# Fitting a nanobody to a peroxiredoxin

How can a binder grip a surface that mixes positive charge, exposed backbone and greasy side chains? Each calls for a different partner, and burying a polar group without one is costly. This site on a thioredoxin-dependent peroxiredoxin poses that problem to a 124-residue nanobody.

Target sequence: MDTLEGEAAPEFTIKLEDGTVASSSSYIGKKNIVLYFYPKDDTPGCTREAEGFRDAHAEFARLDTIIVGVSGDGASSHANFRKKYQLPFELISDEDSSLSKLYGTWVEKHMFSKSYMGIERSTFLIDKHGKIRKIWRKVKVDGHVDAVLDAAKSLENETV

Starting nanobody: QVQLQESGGGLVQAGGSLRLSCAASGRSISLYAMGWFRQAPGKEREFVAAVSKSGGSTYYADSVKGRFTISRDNAKNTVFLQMNSLKPEDTAVYYCAGDESGVGLLDDEDDFYWGKGTQVTVSS

Nothing here comes from experiment: structures and binding effects alike are computed predictions. Numbering runs sequentially along each chain, without an antibody scheme. The nanobody initially meets the target mainly through its CDR3 loop, with help from CDR2 and the framework. Each mutant is built from and compared with the working design, the best so far.

## Tyr59 to Phe, Ser101 to Ile, Gly104 to Ile

Q: How do these mutations, one in CDR2 and two in CDR3, affect predicted binding strength?

A: It increases, and this mutant becomes the working design. Phe59 keeps tyrosine's contact with target Phe112 and adds Lys114. Ser101 had no steady partner, whereas Ile101 rests against target Pro39, Lys40 and Thr43. Gly104 only grazed target Met111, and Ile104 reaches Lys114. Added nonpolar contact probably helps, since even lysine offers a greasy stem.

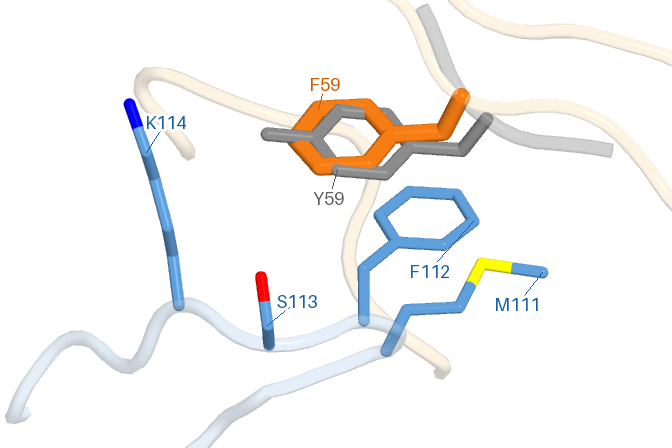
Tyr59 to Phe near target Phe112 and Lys114, with the old side chain gray, the new one orange and target residues blue. Each close-up shows one of several predicted models, with close polar atoms joined by dashes; the text follows the consensus of the predictions, so the two can differ.

## Phe59 to Met, Ile101 to Lys

Q: A colleague expects this mutant to bind more poorly than the working design. Do the predictions agree?

A: Yes, so it is set aside. Met59 keeps target Phe112 but trades Lys114 for Met111. Lys101 retains only target Lys40, losing Pro39 and Thr43. New contacts elsewhere, including a salt bridge from binder Asp108 to target Lys109, apparently cannot compensate.

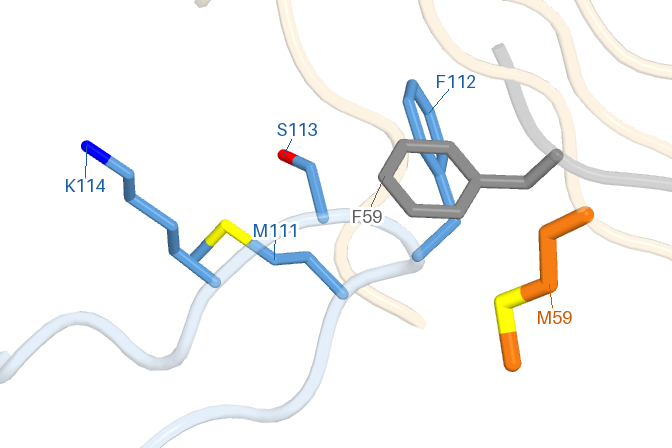
Phe59 to Met near target Met111, Phe112 and Lys114.

## Asp111 to His, Tyr113 to Trp

Q: For predicted binding, is this CDR3 mutant an upgrade or a downgrade?

A: A large downgrade, with no reliable bound structure. In the working design, Asp111 pairs with target Arg121 and hydrogen-bonds to Thr43 and the backbone of Gly45 and Cys46. Histidine lacks the charge that suits this spot. Tryptophan may also be too bulky where Tyr113 meets target Pro44.

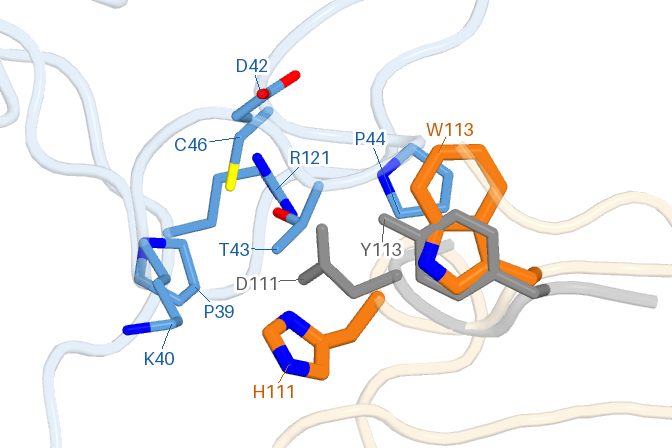
Asp111 to His and Tyr113 to Trp near target Thr43, Pro44 and Arg121.

## Asp110 to Glu, Tyr113 to Phe

Q: If built, would this CDR3 mutant be expected to beat the working design?

A: Most likely, yes, and it takes over. Glu110 preserves aspartate's salt bridge to target Arg48, hydrogen bonds to the Gly45 and Val141 backbone, and packing on Val141. Phe113 gives up tyrosine's hydrogen bond to the target's Asp42 backbone but lies against Thr43 as well as Pro44. Either mutation could be responsible.

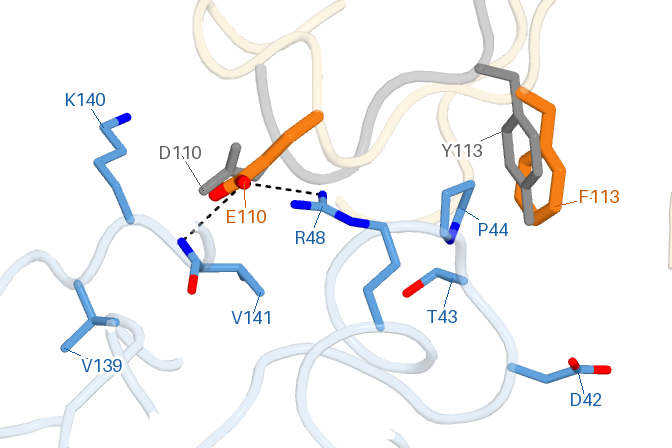
Asp110 to Glu and Tyr113 to Phe near target Pro44, Arg48 and Val141.

## Ile101 to Gly, Glu110 to Asp

Q: What do these CDR3 mutations do to modelled binding?

A: They weaken it greatly and are dropped. Asp110 keeps glutamate's contacts, but Gly101 has no side chain to cover target Pro39 and Lys40. Binder Gln1, Ile104 and Phe113 each lose a contact too, suggesting a looser fit overall.

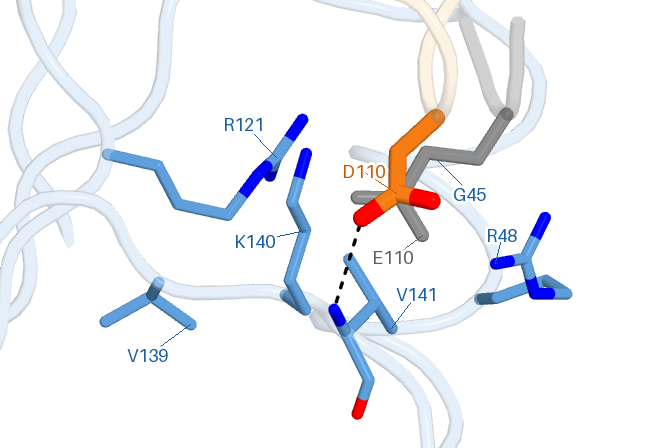
Glu110 to Asp near target Arg48, Arg121 and Val141.

## Asp108 to Glu, Phe112 to Leu

Q: Does this CDR3 pair sacrifice predicted binding strength?

A: No, strength improves, and both are carried forward. Glu108 keeps aspartate's salt bridge to target Lys140, and binder residue 112 only brushes target Pro44 either way. Binder Asp107 gains a hydrogen bond to target Tyr116, but the mutated residues' own contacts do not explain the improvement.

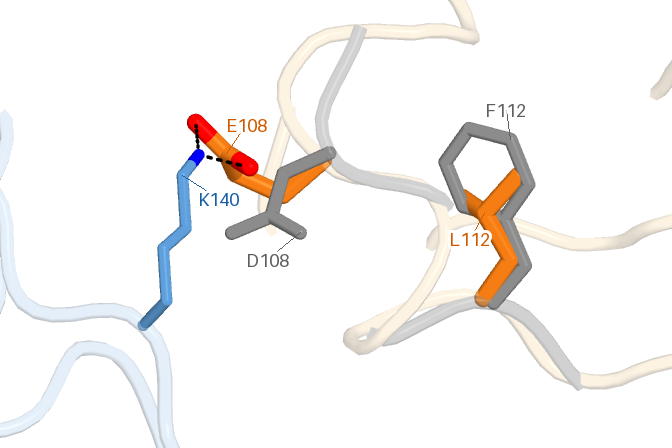
Asp108 to Glu and Phe112 to Leu, with target Lys140.

## Glu100 to Pro, Ile101 to Gly, Glu110 to Asp

Q: What is the predicted impact of these three CDR3 mutations?

A: Binding strength falls steeply, leaving no trustworthy structure. The working design has Glu100 against target Lys40, Ile101 against Pro39 and Thr43, and Glu110 now pairing with both Arg48 and Arg121. Proline beside glycine may reshape the loop, while aspartate shortens the acid's reach.

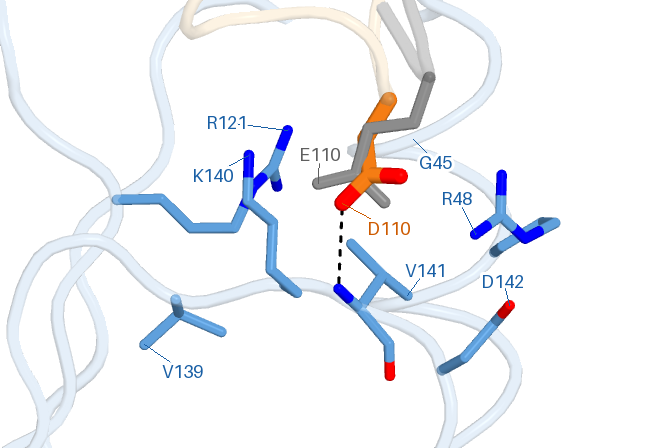
Glu110 to Asp near target Gly45, Arg48 and Arg121.

## Ala50 to Met, Glu100 to Tyr, Ile101 to Trp

Q: Is a colleague justified in expecting poorer binding from this mutant?

A: Yes, predicted binding is far poorer, and the complex cannot be modelled confidently. Ala50, in CDR2, only grazed target Phe112, while Glu100 and Ile101 covered Pro39, Lys40 and Thr43. All three replacements are larger, so crowding is plausible, as is a cost for removing the acid beside Lys40.

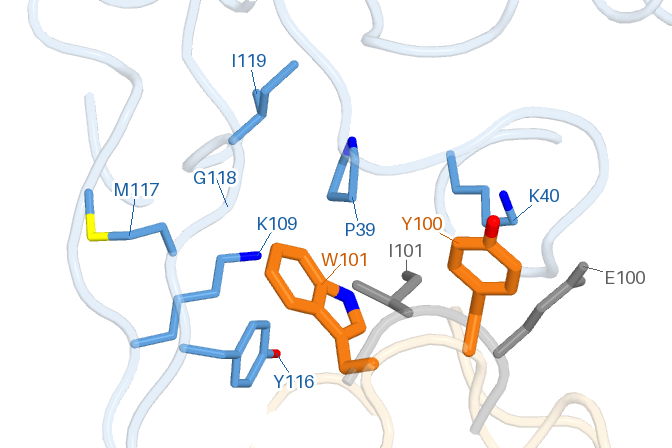
Glu100 to Tyr and Ile101 to Trp, laid onto the working design's pose near target Pro39 and Lys40.

## Ile104 to Leu, Glu110 to Tyr, Phe113 to Trp

Q: Is this CDR3 mutant a predicted upgrade or downgrade?

A: A severe downgrade, with no dependable binding arrangement. Tyrosine cannot replace Glu110's salt bridges to two target arginines. The other mutations reshape side chains that already fit: Ile104 against target Met111, Phe112 and Lys114, and Phe113 against Thr43 and Pro44.

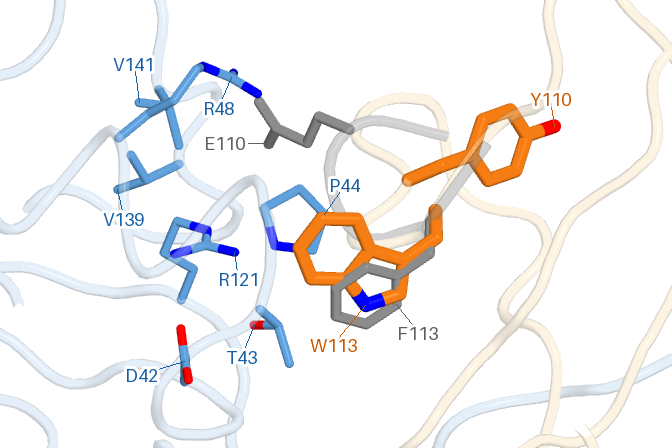
Glu110 to Tyr and Phe113 to Trp near target Pro44, Arg48 and Arg121.

## Gly102 to Ser, Leu105 to Gly, Asp107 to Gly

Q: Would this CDR3 mutant be expected to outperform the working design?

A: Most likely, yes, so it becomes the working design. Ser102 settles against target Tyr116, which glycine hardly touched, and binder Ile104 joins it. Leu105 had little contact to lose. Gly107 surrenders aspartate's salt bridge to target Lys109 and hydrogen bond to Tyr116. Perhaps the new glycines let the loop seat better.

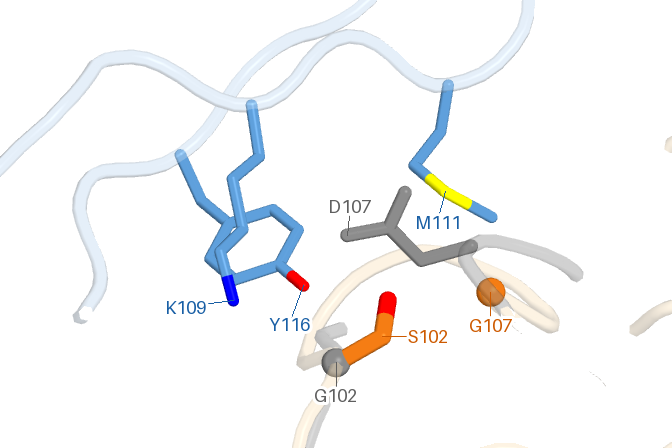
Asp107 to Gly and Gly102 to Ser near target Lys109, Met111 and Tyr116.

## Phe59 to Trp, Ser102 to Asp, Gly105 to Arg

Q: What do these CDR2 and CDR3 mutations do to predicted binding?

A: They weaken it sharply. Trp59 keeps phenylalanine's partners, but Asp102 loses target Tyr116. Arg105 packs against target Met111 while bringing positive charge close to Lys109, a likely repulsion. Both binder isoleucines, 101 and 104, lose packing, which gains elsewhere apparently fail to offset.

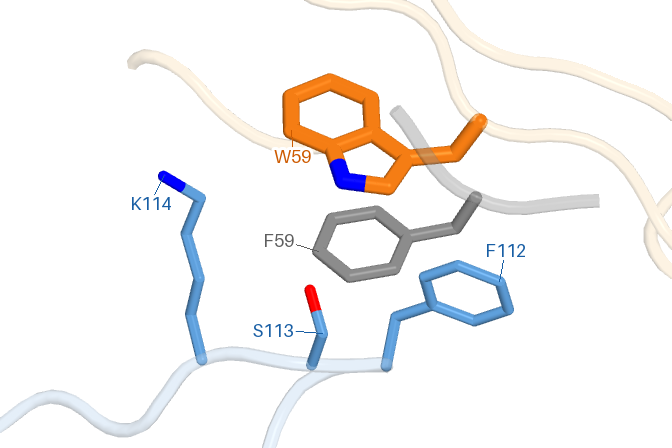
Phe59 to Trp near target Phe112 and Lys114.

## Glu100 to Gln, Phe113 to Lys

Q: Is modelled binding strength sacrificed by this CDR3 pair?

A: Yes, heavily. Gln100 still lies against target Lys40, though without a complementary charge. Lys113 scarcely reaches target Pro44, where phenylalanine covered both it and Thr43. A flexible, charged chain seems a poor substitute for the flat ring.

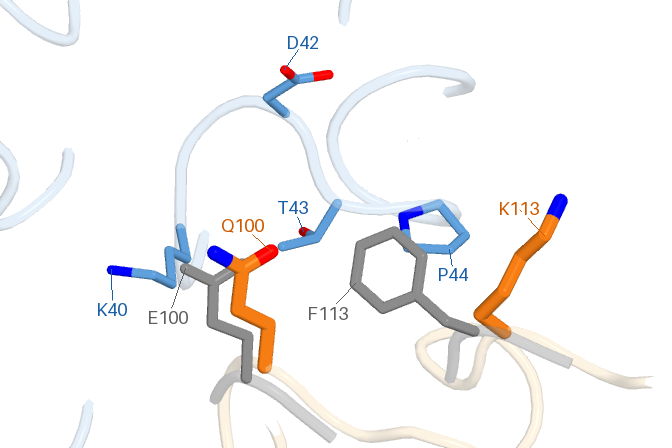
Glu100 to Gln and Phe113 to Lys near target Lys40, Thr43 and Pro44.

## Gly105 to Asp, Asp111 to Glu

Q: How does predicted binding strength respond to these CDR3 mutations?

A: It decreases greatly, and no convincing complex emerges. Gly105 only skimmed target Met111, while Asp111 paired with Arg121. Glutamate keeps that charge but may be too long, and replacing glycine may restrict the loop's shape.

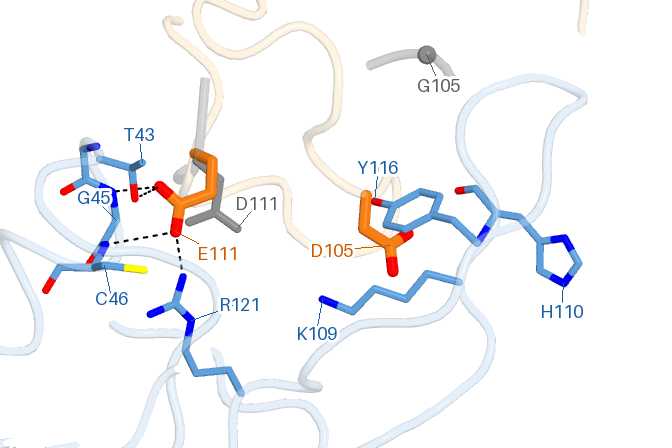
Asp111 to Glu and Gly105 to Asp near target Lys109 and Arg121.

## Glu110 to Asp, Leu112 to Phe

Q: A colleague thinks these CDR3 reversions weaken binding. Is that the prediction?

A: Yes, by a wide margin. Asp110 keeps target Arg48 but loses the Arg121 salt bridge and the packing on Val141, suggesting that reach matters. Binder Phe112, like leucine, hardly touches target Pro44. Binder Asp111 gains hydrogen bonds, but Glu108 loses target Lys140.

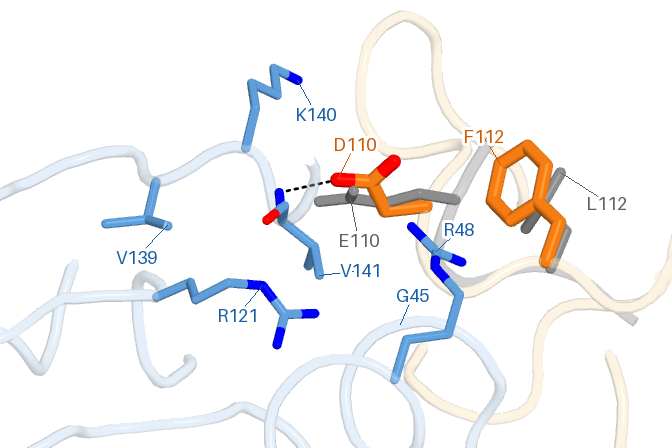
Glu110 to Asp and Leu112 to Phe, with target Arg48, Arg121 and Val141.

## Ile101 to Leu, Phe113 to Leu

Q: Do these CDR3 leucines make a predicted upgrade or downgrade?

A: A large downgrade. Leu101 keeps target Pro39 and adds Lys40, but Leu113 loses Thr43 and only grazes Pro44. Binder Gln1, Ser102 and Ile104 also shed contacts. Shape appears to matter as well as greasiness.

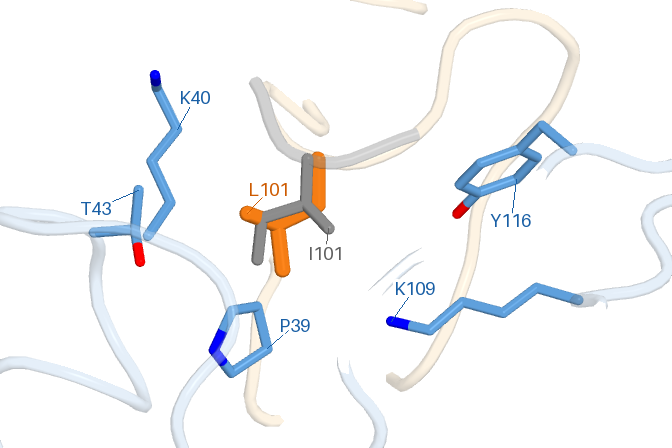
Ile101 to Leu near target Pro39, Lys40 and Thr43.

## Gly107 to Arg, Asp111 to Glu

Q: Should this CDR3 mutant beat the working design in predicted binding?

A: Probably not; it falls far short. Arg107 packs on target Met111 and Phe112, where glycine barely made contact. Glu111 keeps target Arg121 and adds hydrogen bonds to Thr43, Gly45 and Cys46. Binder Ile104 trades target Tyr116 for Phe112, but the contacts do not explain so large a drop.

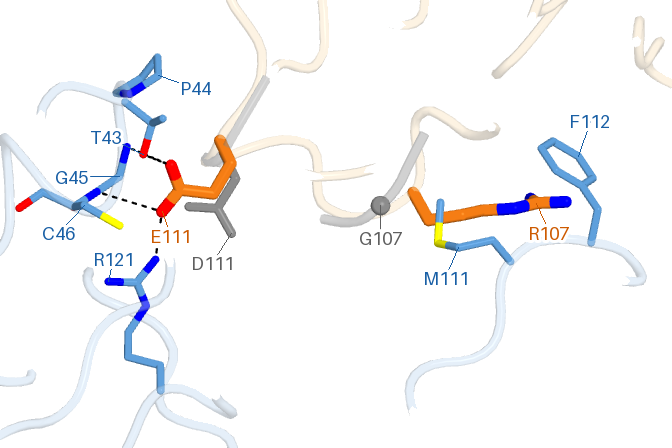
Asp111 to Glu and Gly107 to Arg near target Thr43, Met111, Phe112 and Arg121.

## Glu100 to Asp, Ile104 to Leu, Phe113 to Ile

Q: What do these CDR3 mutations do to computed binding?

A: They weaken it drastically, leaving the bound structure uncertain. Ile104 had fitted against target Met111, Lys114, Ser115 and Tyr116, and leucine branches differently. Shortening Glu100 and removing the Phe113 ring may also spoil packing on target Lys40, Thr43 and Pro44.

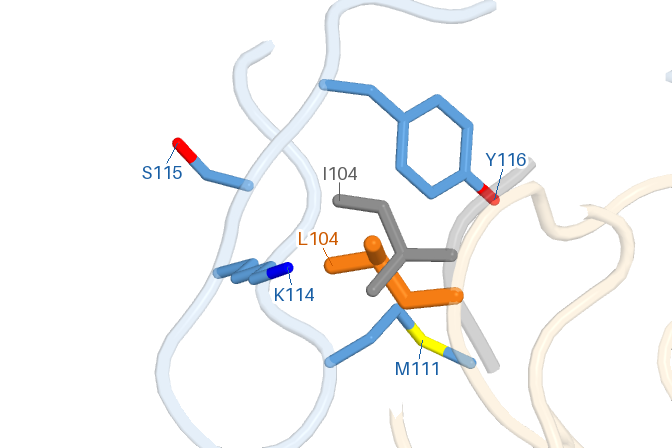
Ile104 to Leu near target Met111, Lys114, Ser115 and Tyr116.

## Glu100 to His, Leu112 to Met

Q: Do these CDR3 mutations cost predicted binding strength?

A: Yes, a great deal, and no credible complex is modelled. Leu112 barely met target Pro44, so suspicion falls on losing Glu100 beside target Lys40, although methionine could disturb the loop.

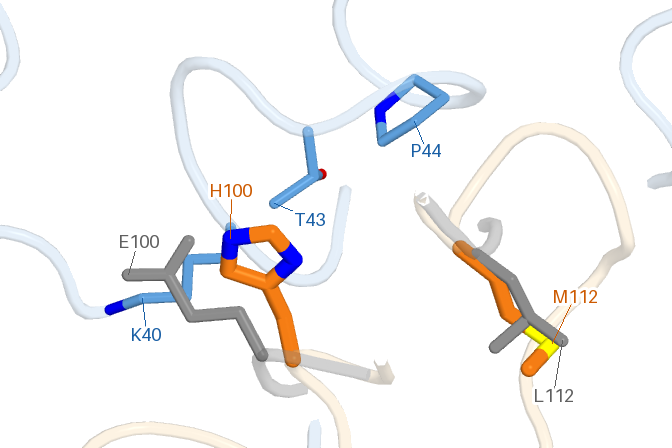
Glu100 to His and Leu112 to Met, laid onto the working design's pose near target Lys40 and Pro44.

## What this target wants

The best design is the mutant that introduced Ser102, Gly105 and Gly107. It is predicted to bind far better than the starting nanobody, with a confidently modelled interface.

Its sequence: QVQLQESGGGLVQAGGSLRLSCAASGRSISLYAMGWFRQAPGKEREFVAAVSKSGGSTFYADSVKGRFTISRDNAKNTVFLQMNSLKPEDTAVYYCAGDEISVIGLGEEEDLFWGKGTQVTVSS

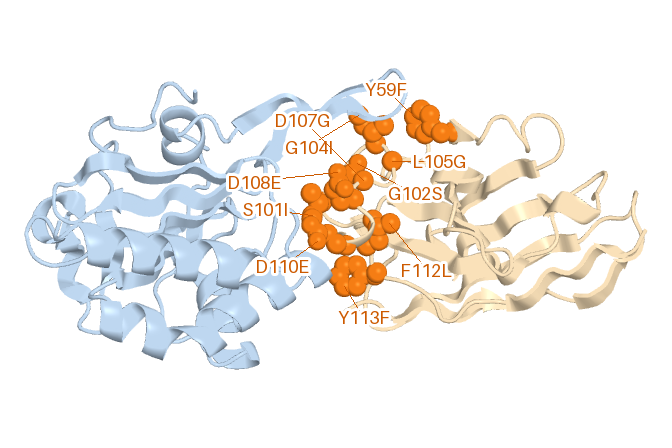
The final complex, with the target pale blue, the binder pale orange and side chains that differ from the start as orange spheres.

The predictions favor CDR3 acids of suitable length facing the target's positive charges: Glu110 at Arg48 and Arg121, Asp111 at Arg121, Glu108 at Lys140, and Glu100 packed against Lys40.

They also favor well-fitted packing. Binder Ile101 covers target Pro39, Phe113 covers Thr43 and Pro44, and Ile104 spans Met111 and Lys114 through Tyr116, with Ser102 alongside. Framework Phe47 and CDR2 Phe59 share target Phe112, while glycines at binder positions 105 and 107 may help the loop settle.

The predictions discourage positive residues in CDR3, tryptophan at the positions tried, replacing Glu100 or Asp111, shortening Glu110, and removing the ring at binder position 113. Every mutant combines mutations, so these preferences remain inferences about individual positions.